# Tuning a nanobody against a Streptomyces DUF3846 protein

The surface this nanobody covers has two main parts: an exposed strand edge, and a helix that mixes oily and acidic side chains before running into a loop. It belongs to a DUF3846 domain-containing protein from Streptomyces, shown here as what may be a single domain.

Target: MPTLLQNGYALRVEPTGGFRLLDWDADTCPQDALGADQVRSVDLTTQLIMWTDELAVPLGLPANAPARQLLHAYQANPTPVCGVAVFTGSTRAGALLGLTEDQALMLVDRYFNRHRDVPRPRR

Starting nanobody: DVQLVESGGGLVQAGGSLRLSCAASGFTARFLKEYWGRQAPGKGREWVSDIRVRSGKTYYASSVKGRFTISRDNAKNTLYLQMNNLKPEDTALYYCVKYPLDGDLVSPVWGQGTQVTVSS

Modelled complex:
């Protein structure tokens, strides 16, 4: 039986702090979402993958503090992340899936809520 | 620039009702998620309720479930919280948060809040 294709999202996290929600479909790949020819993956859970440019360090790409901050939920001592990071889903067998809306929002919430920012009156 | 303005707070007796509003101004972006939080004096922030804008699915903290109803007016980009059977424990500054989507960019925005005071 074929597995149902899941339309979904990729979350692109930029070193500058931009969080971008990209459409993900059957024709989407991590290379295009990153803008990179060679990619590296890290399984964060059985259903969540982070992708980076494999050449990010040799190319001198800037540190990605927002992405590294997200890794603290999954890794005790996260390694530095360089360049753009893209988050996708996966099956337990490792096949690529888009993130569900809930998975994408969980990552966004984790970053913005984990800064310990309180609502403040704007001055 | 997105700005959020809450309204509808005030003083109400226990058992009463209030309806809070949160209007967005400054851009026409769609929103992914909108929620209400509250902060009572001397306490930390508490998430109260959220709504997923695309699906319309709603979620509630156990302390308010059955008494509060979150909703939105899609045409006006206005978020509401209907609060019924209010209790003194509901006394707090209520604030809204919206997650706008400008093209593909997501950047949460917080309002300044509206005070709700429930007297016995």
């Amino acid at each position: 039986m074929p597995t149902l294709l899941q339309n979904g999202y990729a979350l692109r996290v930029e070193p500058t702090g931009g969080f971008r929600l990209l459409d993900w479909d059957a024709d989407t790949c991590p290379q295009d979402a990153l803008g990179a020819d060679q990619v590296r993956s890290v399984d964060l859970t059985t259903q969540l993958i982070m992708w980076t440019d494999e050449l990010a360090v040799p190319l001198g790409l800037p540190a990605n503090a927002p992405a590294r901050q997200l890794l603290h939920a999954y890794q005790a001592n996260p390694t530095p992340v360089c360049g753009v990071a893209v988050f996708t889903g996966s099956t337990r067998a490792g096949a690529l899936l888009g993130l569900t809306e809930d998975q994408a929002l969980m990552l966004v919430d984790r970053y913005f809520n984990r800064h310990r920012d309180v609502p403040r009156p704007r001055r | 620039d997105v700005q959020l303005v809450e309204s509808g707070g005030g003083l109400v007796q226990a058992g009463g009702s209030l309806r809070l509003s949160c209007a967005a101004s400054g851009f026409t972006a769609r929103f992914l998620k909108e929620y209400w939080g509250r902060q009572a004096p001397g306490k930390g922030r508490e998430w109260v309720s959220d709504i997923r804008v695309r699906s319309g699915k709603t979620y509630y903290a156990s302390s308010v479930k059955g008494r509060f109803t979150i909703s939105r007016d899609n045409a006006k980009n206005t978020l509401y919280l209907q609060m019924n059977n209010l209790k003194p424990e509901d006394t707090a500054l209520y604030y809204c948060v919206k997650y706008p989507l400008d093209g593909d960019l997501v950047s949460p925005v917080w309002g300044q809040g509206t005070q709700v005071t429930v007297s016995s």

Numbering is sequential along each chain, with no antibody scheme. All structures and binding outcomes here are computed predictions, and none has been measured experimentally.

## Round 1: V106->I

In the binder's CDR3 loop, V106 forms a backbone hydrogen bond with target F19. What does one more carbon do?

Result: The modelled interaction gets stronger, and the mutation is kept. I106 retains the bond and also rests against target L21 and V108, probably filling hydrophobic space between strand and helix.

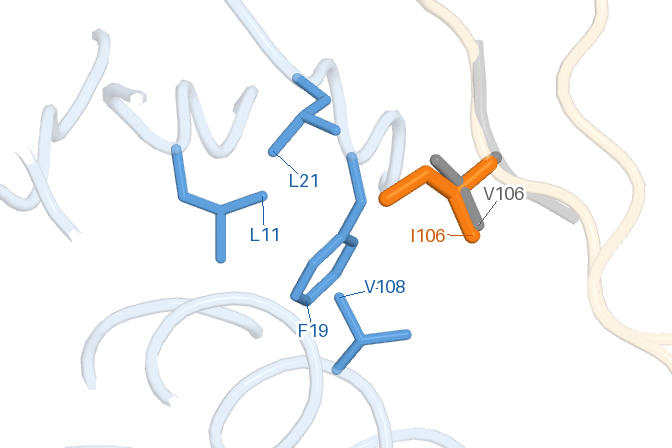
V106->I near target F19, L21 and V108, with the old side chain gray, the new one orange and target residues blue. These views use one predicted model apiece and draw its polar contacts as dashes; the text follows the consensus of the predictions, so the two can differ.

## Round 2: R52->N/L105->E/P108->V

Binder R52 forms a salt bridge with target D102, binder L105 lies against target G18 and R20, and binder P108 touches target F112. How do these replacements fare?

Result: The set is predicted to be neutral and is dropped. In a shifted pose, N52 hydrogen-bonds to target D102, V108 still meets F112, and E105 only grazes the strand. A new salt bridge from binder R54 to target E101 may offset lost packing.

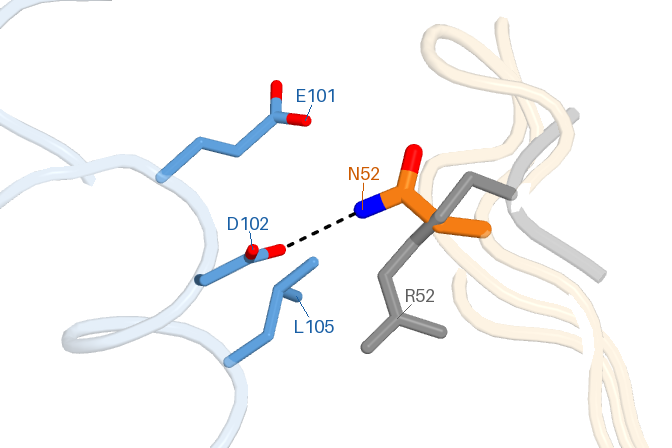
R52->N with target E101, D102 and L105.

## Round 3: Y99->K/P108->M

Binder Y99 lies across target L105, V108 and D109, hydrogen-bonding to the last, while P108 meets target F112. What happens when flexible chains replace both rings?

Result: Predicted binding is far weaker, and both mutations are discarded. No reliable pose emerges, though losing the aromatic cover over the helix is a plausible cause.

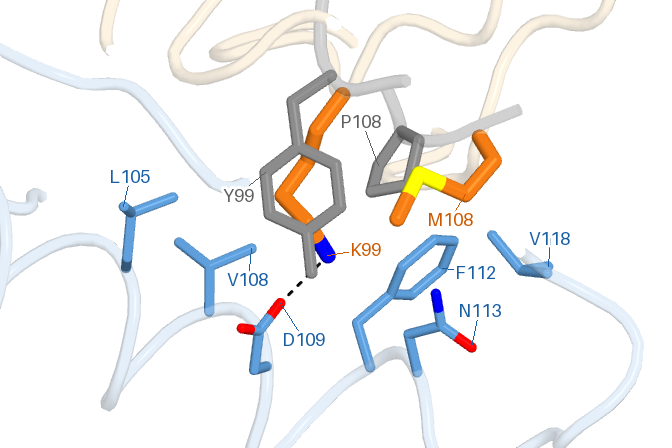
Y99->K/P108->M with target L105, V108, D109 and F112.

## Round 4: Y35->A/D104->W

Binder Y35 hydrogen-bonds to target N113. Binder D104 pairs with the charge of target R20 and the backbone of L21. What if one shrinks and the other grows?

Result: The variant scores far below the best design so far and is rejected. Its placement is uncertain, and either polar side chain might be missed.

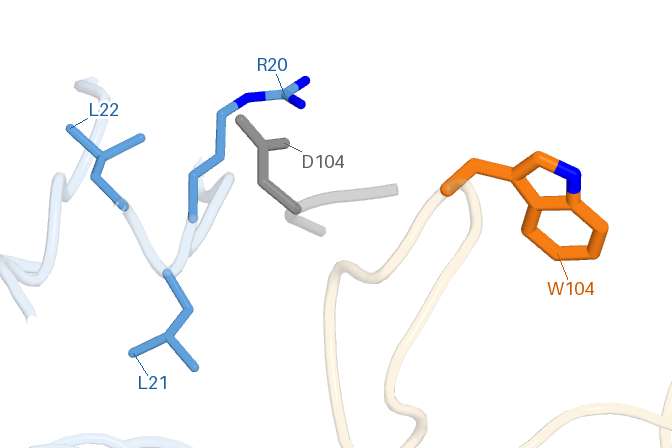
D104->W laid onto the earlier pose, with target R20, L21 and L22.

## Round 5: K33->T/D104->S/L105->W

Binder K33 and D104 form salt bridges with target D109 and R20, respectively, and binder L105 contacts target G18 and R20. How do two small alcohols and a tryptophan compare?

Result: They are predicted to be strongly deleterious and are not kept. The model settles on no dependable pose, perhaps because two charge pairs vanish together.

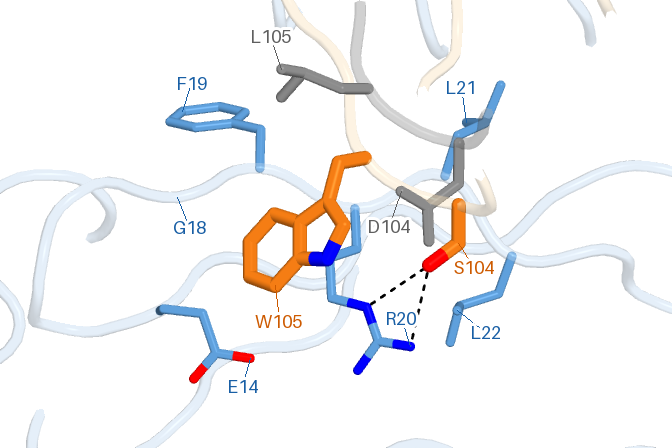
D104->S/L105->W with target G18, R20 and L21.

## Round 6: R52->I/Y99->N/I106->V

Binder R52 pairs with target D102, Y99 covers the target helix, and I106 touches target L21 and V108. What follows from shortening all three?

Result: The design is predicted to bind far worse and is set aside. It has no trustworthy pose to inspect, but undoing round 1 and removing the tyrosine may both contribute.

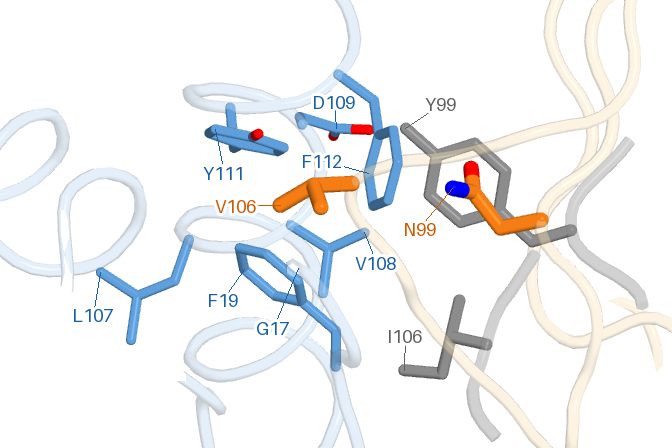
Y99->N/I106->V laid onto the earlier pose, with target F19, V108, D109 and F112.

## Round 7: T28->N/E34->D/T58->I

None of these binder residues touches the target consistently. Does changing them matter?

Result: Predicted binding is stronger, and all three carry forward. They still make no lasting contact, but binder S55 and Y59 gain hydrogen bonds to target E101 and D102, respectively, and I106 settles against target F19. The effect seems indirect and cannot be assigned to one mutation.

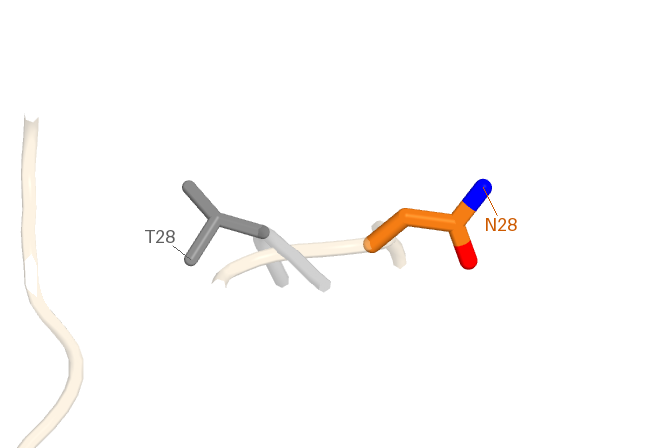
T28->N, with the old binder laid onto the new pose and no target residue close enough to draw.

## Round 8: R54->G/P100->V

Binder R54 hydrogen-bonds to target Y9, whereas P100 has no regular partner. What comes of removing a long side chain and a rigid ring?

Result: The pair is predicted to be beneficial and is adopted. G54 merely brushes target E101, and V100 has no lasting contact. The pose moves, bringing binder Y35 against target N113 and binder R45 against target H115. Freer loops may allow this reseating.

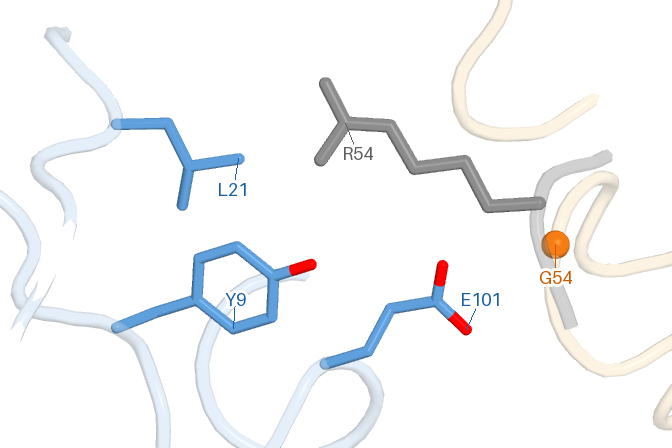
R54->G with target Y9, L21 and E101.

## Round 9: R52->M

Binder R52 pairs with target D102 and touches target L105, but sits near the target's positive R116. How does an uncharged chain do here?

Result: Predicted binding is about unchanged, so arginine stays. M52 lies against target D102, L105 and M106, apparently trading a salt bridge for packing and less repulsion.

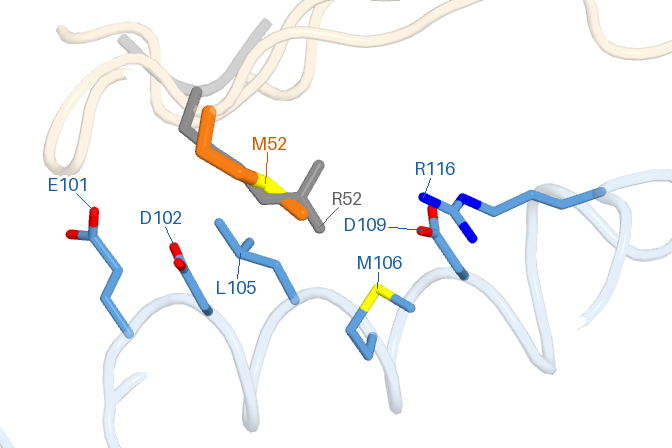
R52->M with target D102, L105, M106 and R116.

## Round 10: L32->Y/K33->N

In CDR1, binder L32 touches target L21 and L105, while K33 pairs with target D109 near R116. What do a bulky ring and a short amide change?

Result: The modelled interaction gets much weaker, and neither is kept. In an altered pose, Y32 has no stable contact and binder F31 takes over its partners. N33 touches target L105 and hydrogen-bonds to D109. Poor ring fit or lost charge could be responsible.

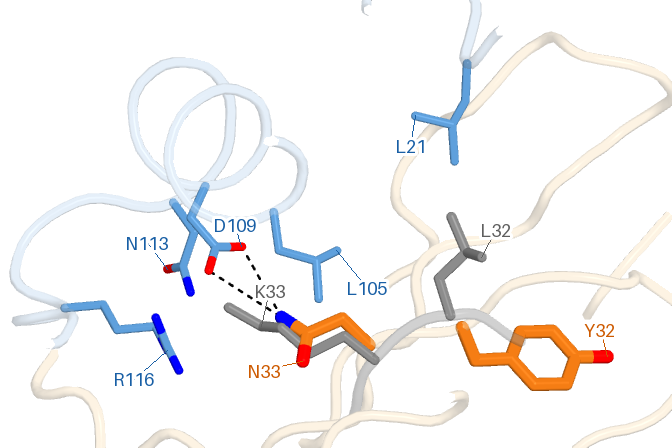
L32->Y/K33->N with target L21, L105 and D109.

## Round 11: P108->A

Binder P108, in CDR3, rests on target F112. How does alanine compare?

Result: It scores below the best design so far, so proline stays. A108 still touches F112, but the binder shifts, parting its Y35 from target N113 and its W47 from target R116. Proline's stiffness may help position this version of the binder.

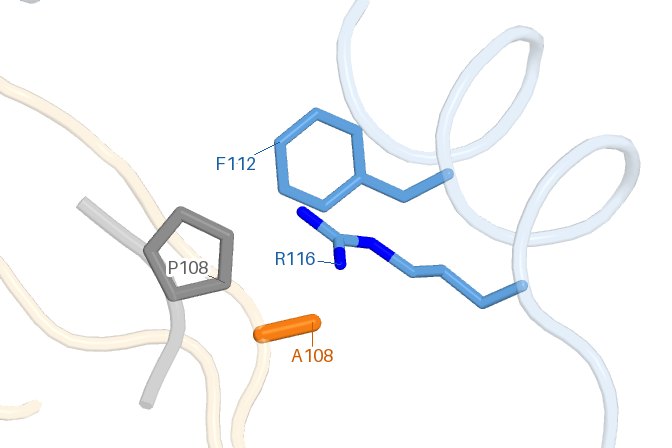
P108->A with target F112 and R116.

## Round 12: S107->T

Binder S107 sits between two interface residues without a steady contact of its own. What does an added methyl group do?

Result: The mutation is predicted to be neutral and is left out. T107 does not engage the target either, which probably explains the indifference.

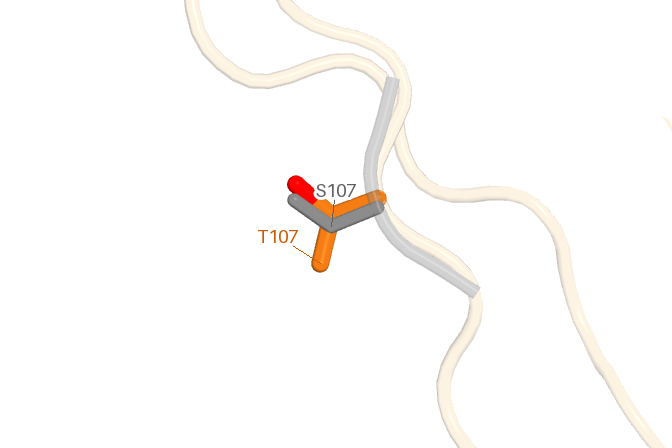
S107->T, with no target residue close enough to draw.

## Round 13: K33->Q/Y99->N

Binder K33 and Y99 both engage target D109, and Y99 also covers target L105, V108 and F112. What if both become amides?

Result: The variant is predicted to bind worse and is dropped. Q33 hydrogen-bonds to D109, but N99 only skims target R114. Binder R52 gains a salt bridge to D109, which may soften the loss.

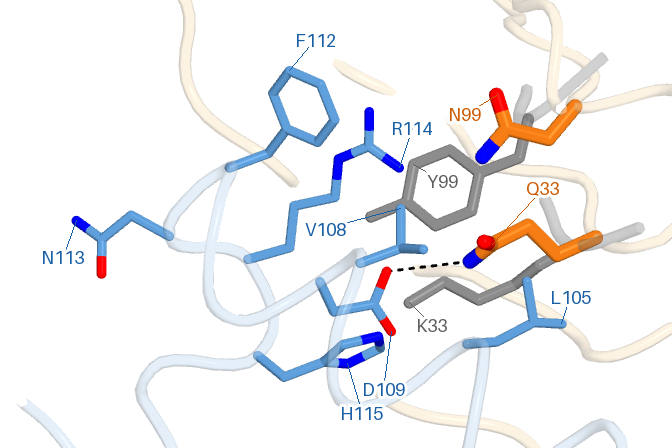
K33->Q/Y99->N with target V108, D109, F112 and R114.

## Round 14: K33->L/R52->M/D104->W

These binder residues form salt bridges with target D109, D102 and R20, respectively. How does the target take to hydrophobic replacements?

Result: Predicted binding is much weaker, and the set is rejected. The pose changes, with L33 against target D109 and M52 on the helix. W104 keeps the backbone bond to target L21 but exchanges R20 for L22. Since R52->M alone is neutral, the other two mutations are the likelier cause.

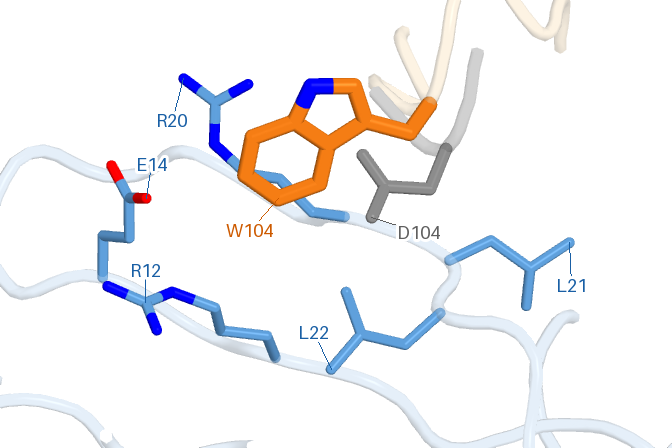
D104->W with target R20, L21 and L22.

## Round 15: D50->N/Y99->D/D104->Y

Binder D50 pairs with target R116 near the acidic D109, Y99 covers the target helix, and D104 holds target R20. What does redistributing the negative charge do?

Result: This combination scores far below the best design so far and is discarded. No convincing pose is found. Lost salt bridges, the missing ring at 99 or repulsion from target D109 could each contribute.

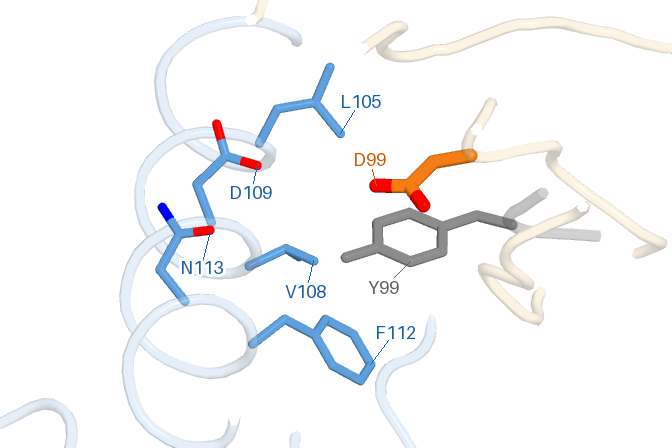
Y99->D with target L105, V108, D109 and F112.

## Round 16: D50->I

Binder D50, in CDR2, is attracted by target R116 and repelled by target D109. Which way does removing its charge tip the balance?

Result: The mutation is predicted to be strongly deleterious, so aspartate remains. I50 finds no consistent partner, and the pose slips, putting target R116 beside the binder's positive R45. The salt bridge likely anchors this target loop.

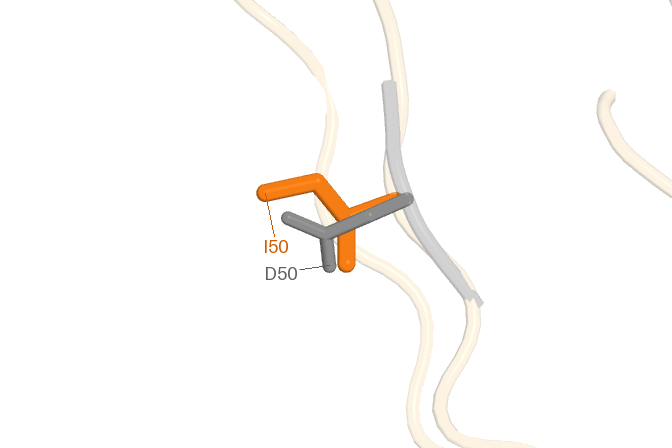
D50->I, with the old binder laid onto the new pose and no target residue close enough to draw.

## Round 17: Y99->F/L105->Y

Binder Y99 lies on the helix and hydrogen-bonds to target D109, while binder L105 touches target G18 and R20. What if the first loses its hydroxyl and the second becomes aromatic?

Result: The modelled interaction gets far weaker, and neither carries forward. In a displaced pose, F99 touches only target V108, although Y105 keeps its partners and adds a hydrogen bond to target E14. The missing hydroxyl is a reasonable suspect, but it is not tested alone.

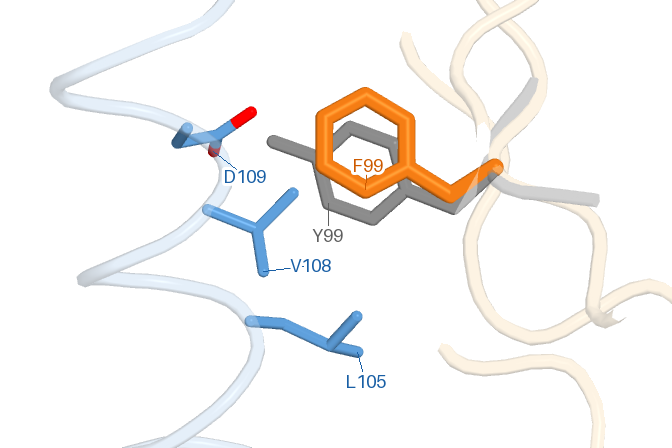
Y99->F, with the old binder laid onto the new pose, beside target L105, V108 and D109.

## Round 18: R52->M/D102->S/P108->A

Binder R52 pairs with target D102, and P108 meets target F112. The binder's own D102 has no regular contact. How do these mutations behave together?

Result: The design is predicted to bind better, and all three are kept. M52 lies against target D102, L105 and M106, and A108 retains F112. Binder R30 pairs with target E101, while binder Y35 and S55 hydrogen-bond to the target's F112 backbone and D102, respectively. Alone, R52->M is neutral and P108->A deleterious, so D102->S or the combination presumably matters. The contacts do not settle which.

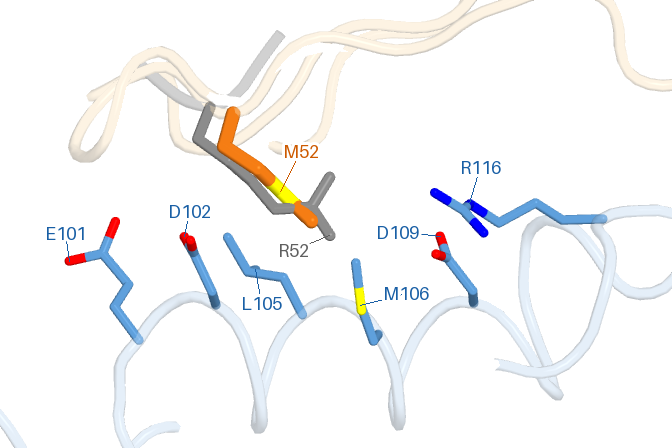
R52->M with target E101, D102, L105 and M106.

## What this target wants

The best design overall carries T28->N/E34->D/R52->M/R54->G/T58->I/P100->V/D102->S/V106->I/P108->A. It has a confidently modelled interface and is predicted to bind far better than the starting nanobody.

Final nanobody: DVQLVESGGGLVQAGGSLRLSCAASGFNARFLKDYWGRQAPGKGREWVSDIMVGSGKIYYASSVKGRFTISRDNAKNTLYLQMNNLKPEDTALYYCVKYVLSGDLISAVWGQGTQVTVSS

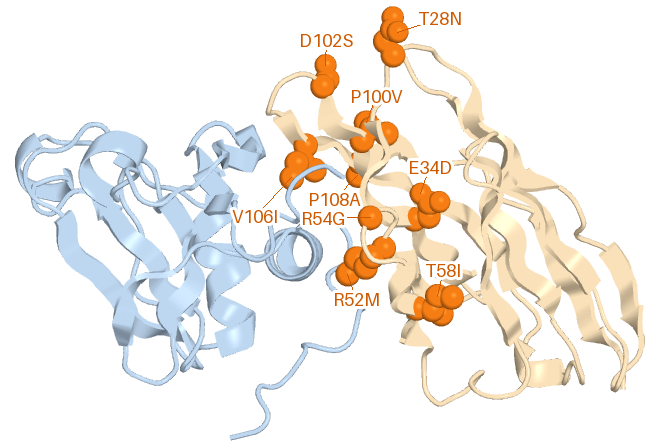
The final complex, with the target pale blue, the binder pale orange and side chains that differ from the start as orange spheres.

Along the target strand, the predictions favor backbone pairing from binder positions 104 and 106, with aspartate at 104 facing target R20 and isoleucine at 106 reaching target L21 and V108. On the helix and loop, they favor binder Y99 and K33 around target D109, and binder D50 opposite target R116. Single mutations support I106 and D50, whereas the case for K33, Y99 and D104 rests on combined changes.

Binder position 52 accepts either a charge partner for target D102 or a methionine lying along the helix, and alanine's value at 108 depends on the accompanying mutations. The predictions favor keeping leucine at binder positions 32 and 105, where aromatic replacements appear only in much weaker combinations. Above all, they argue against replacing the tyrosine at 99 or stripping the charges from 33, 50 and 104.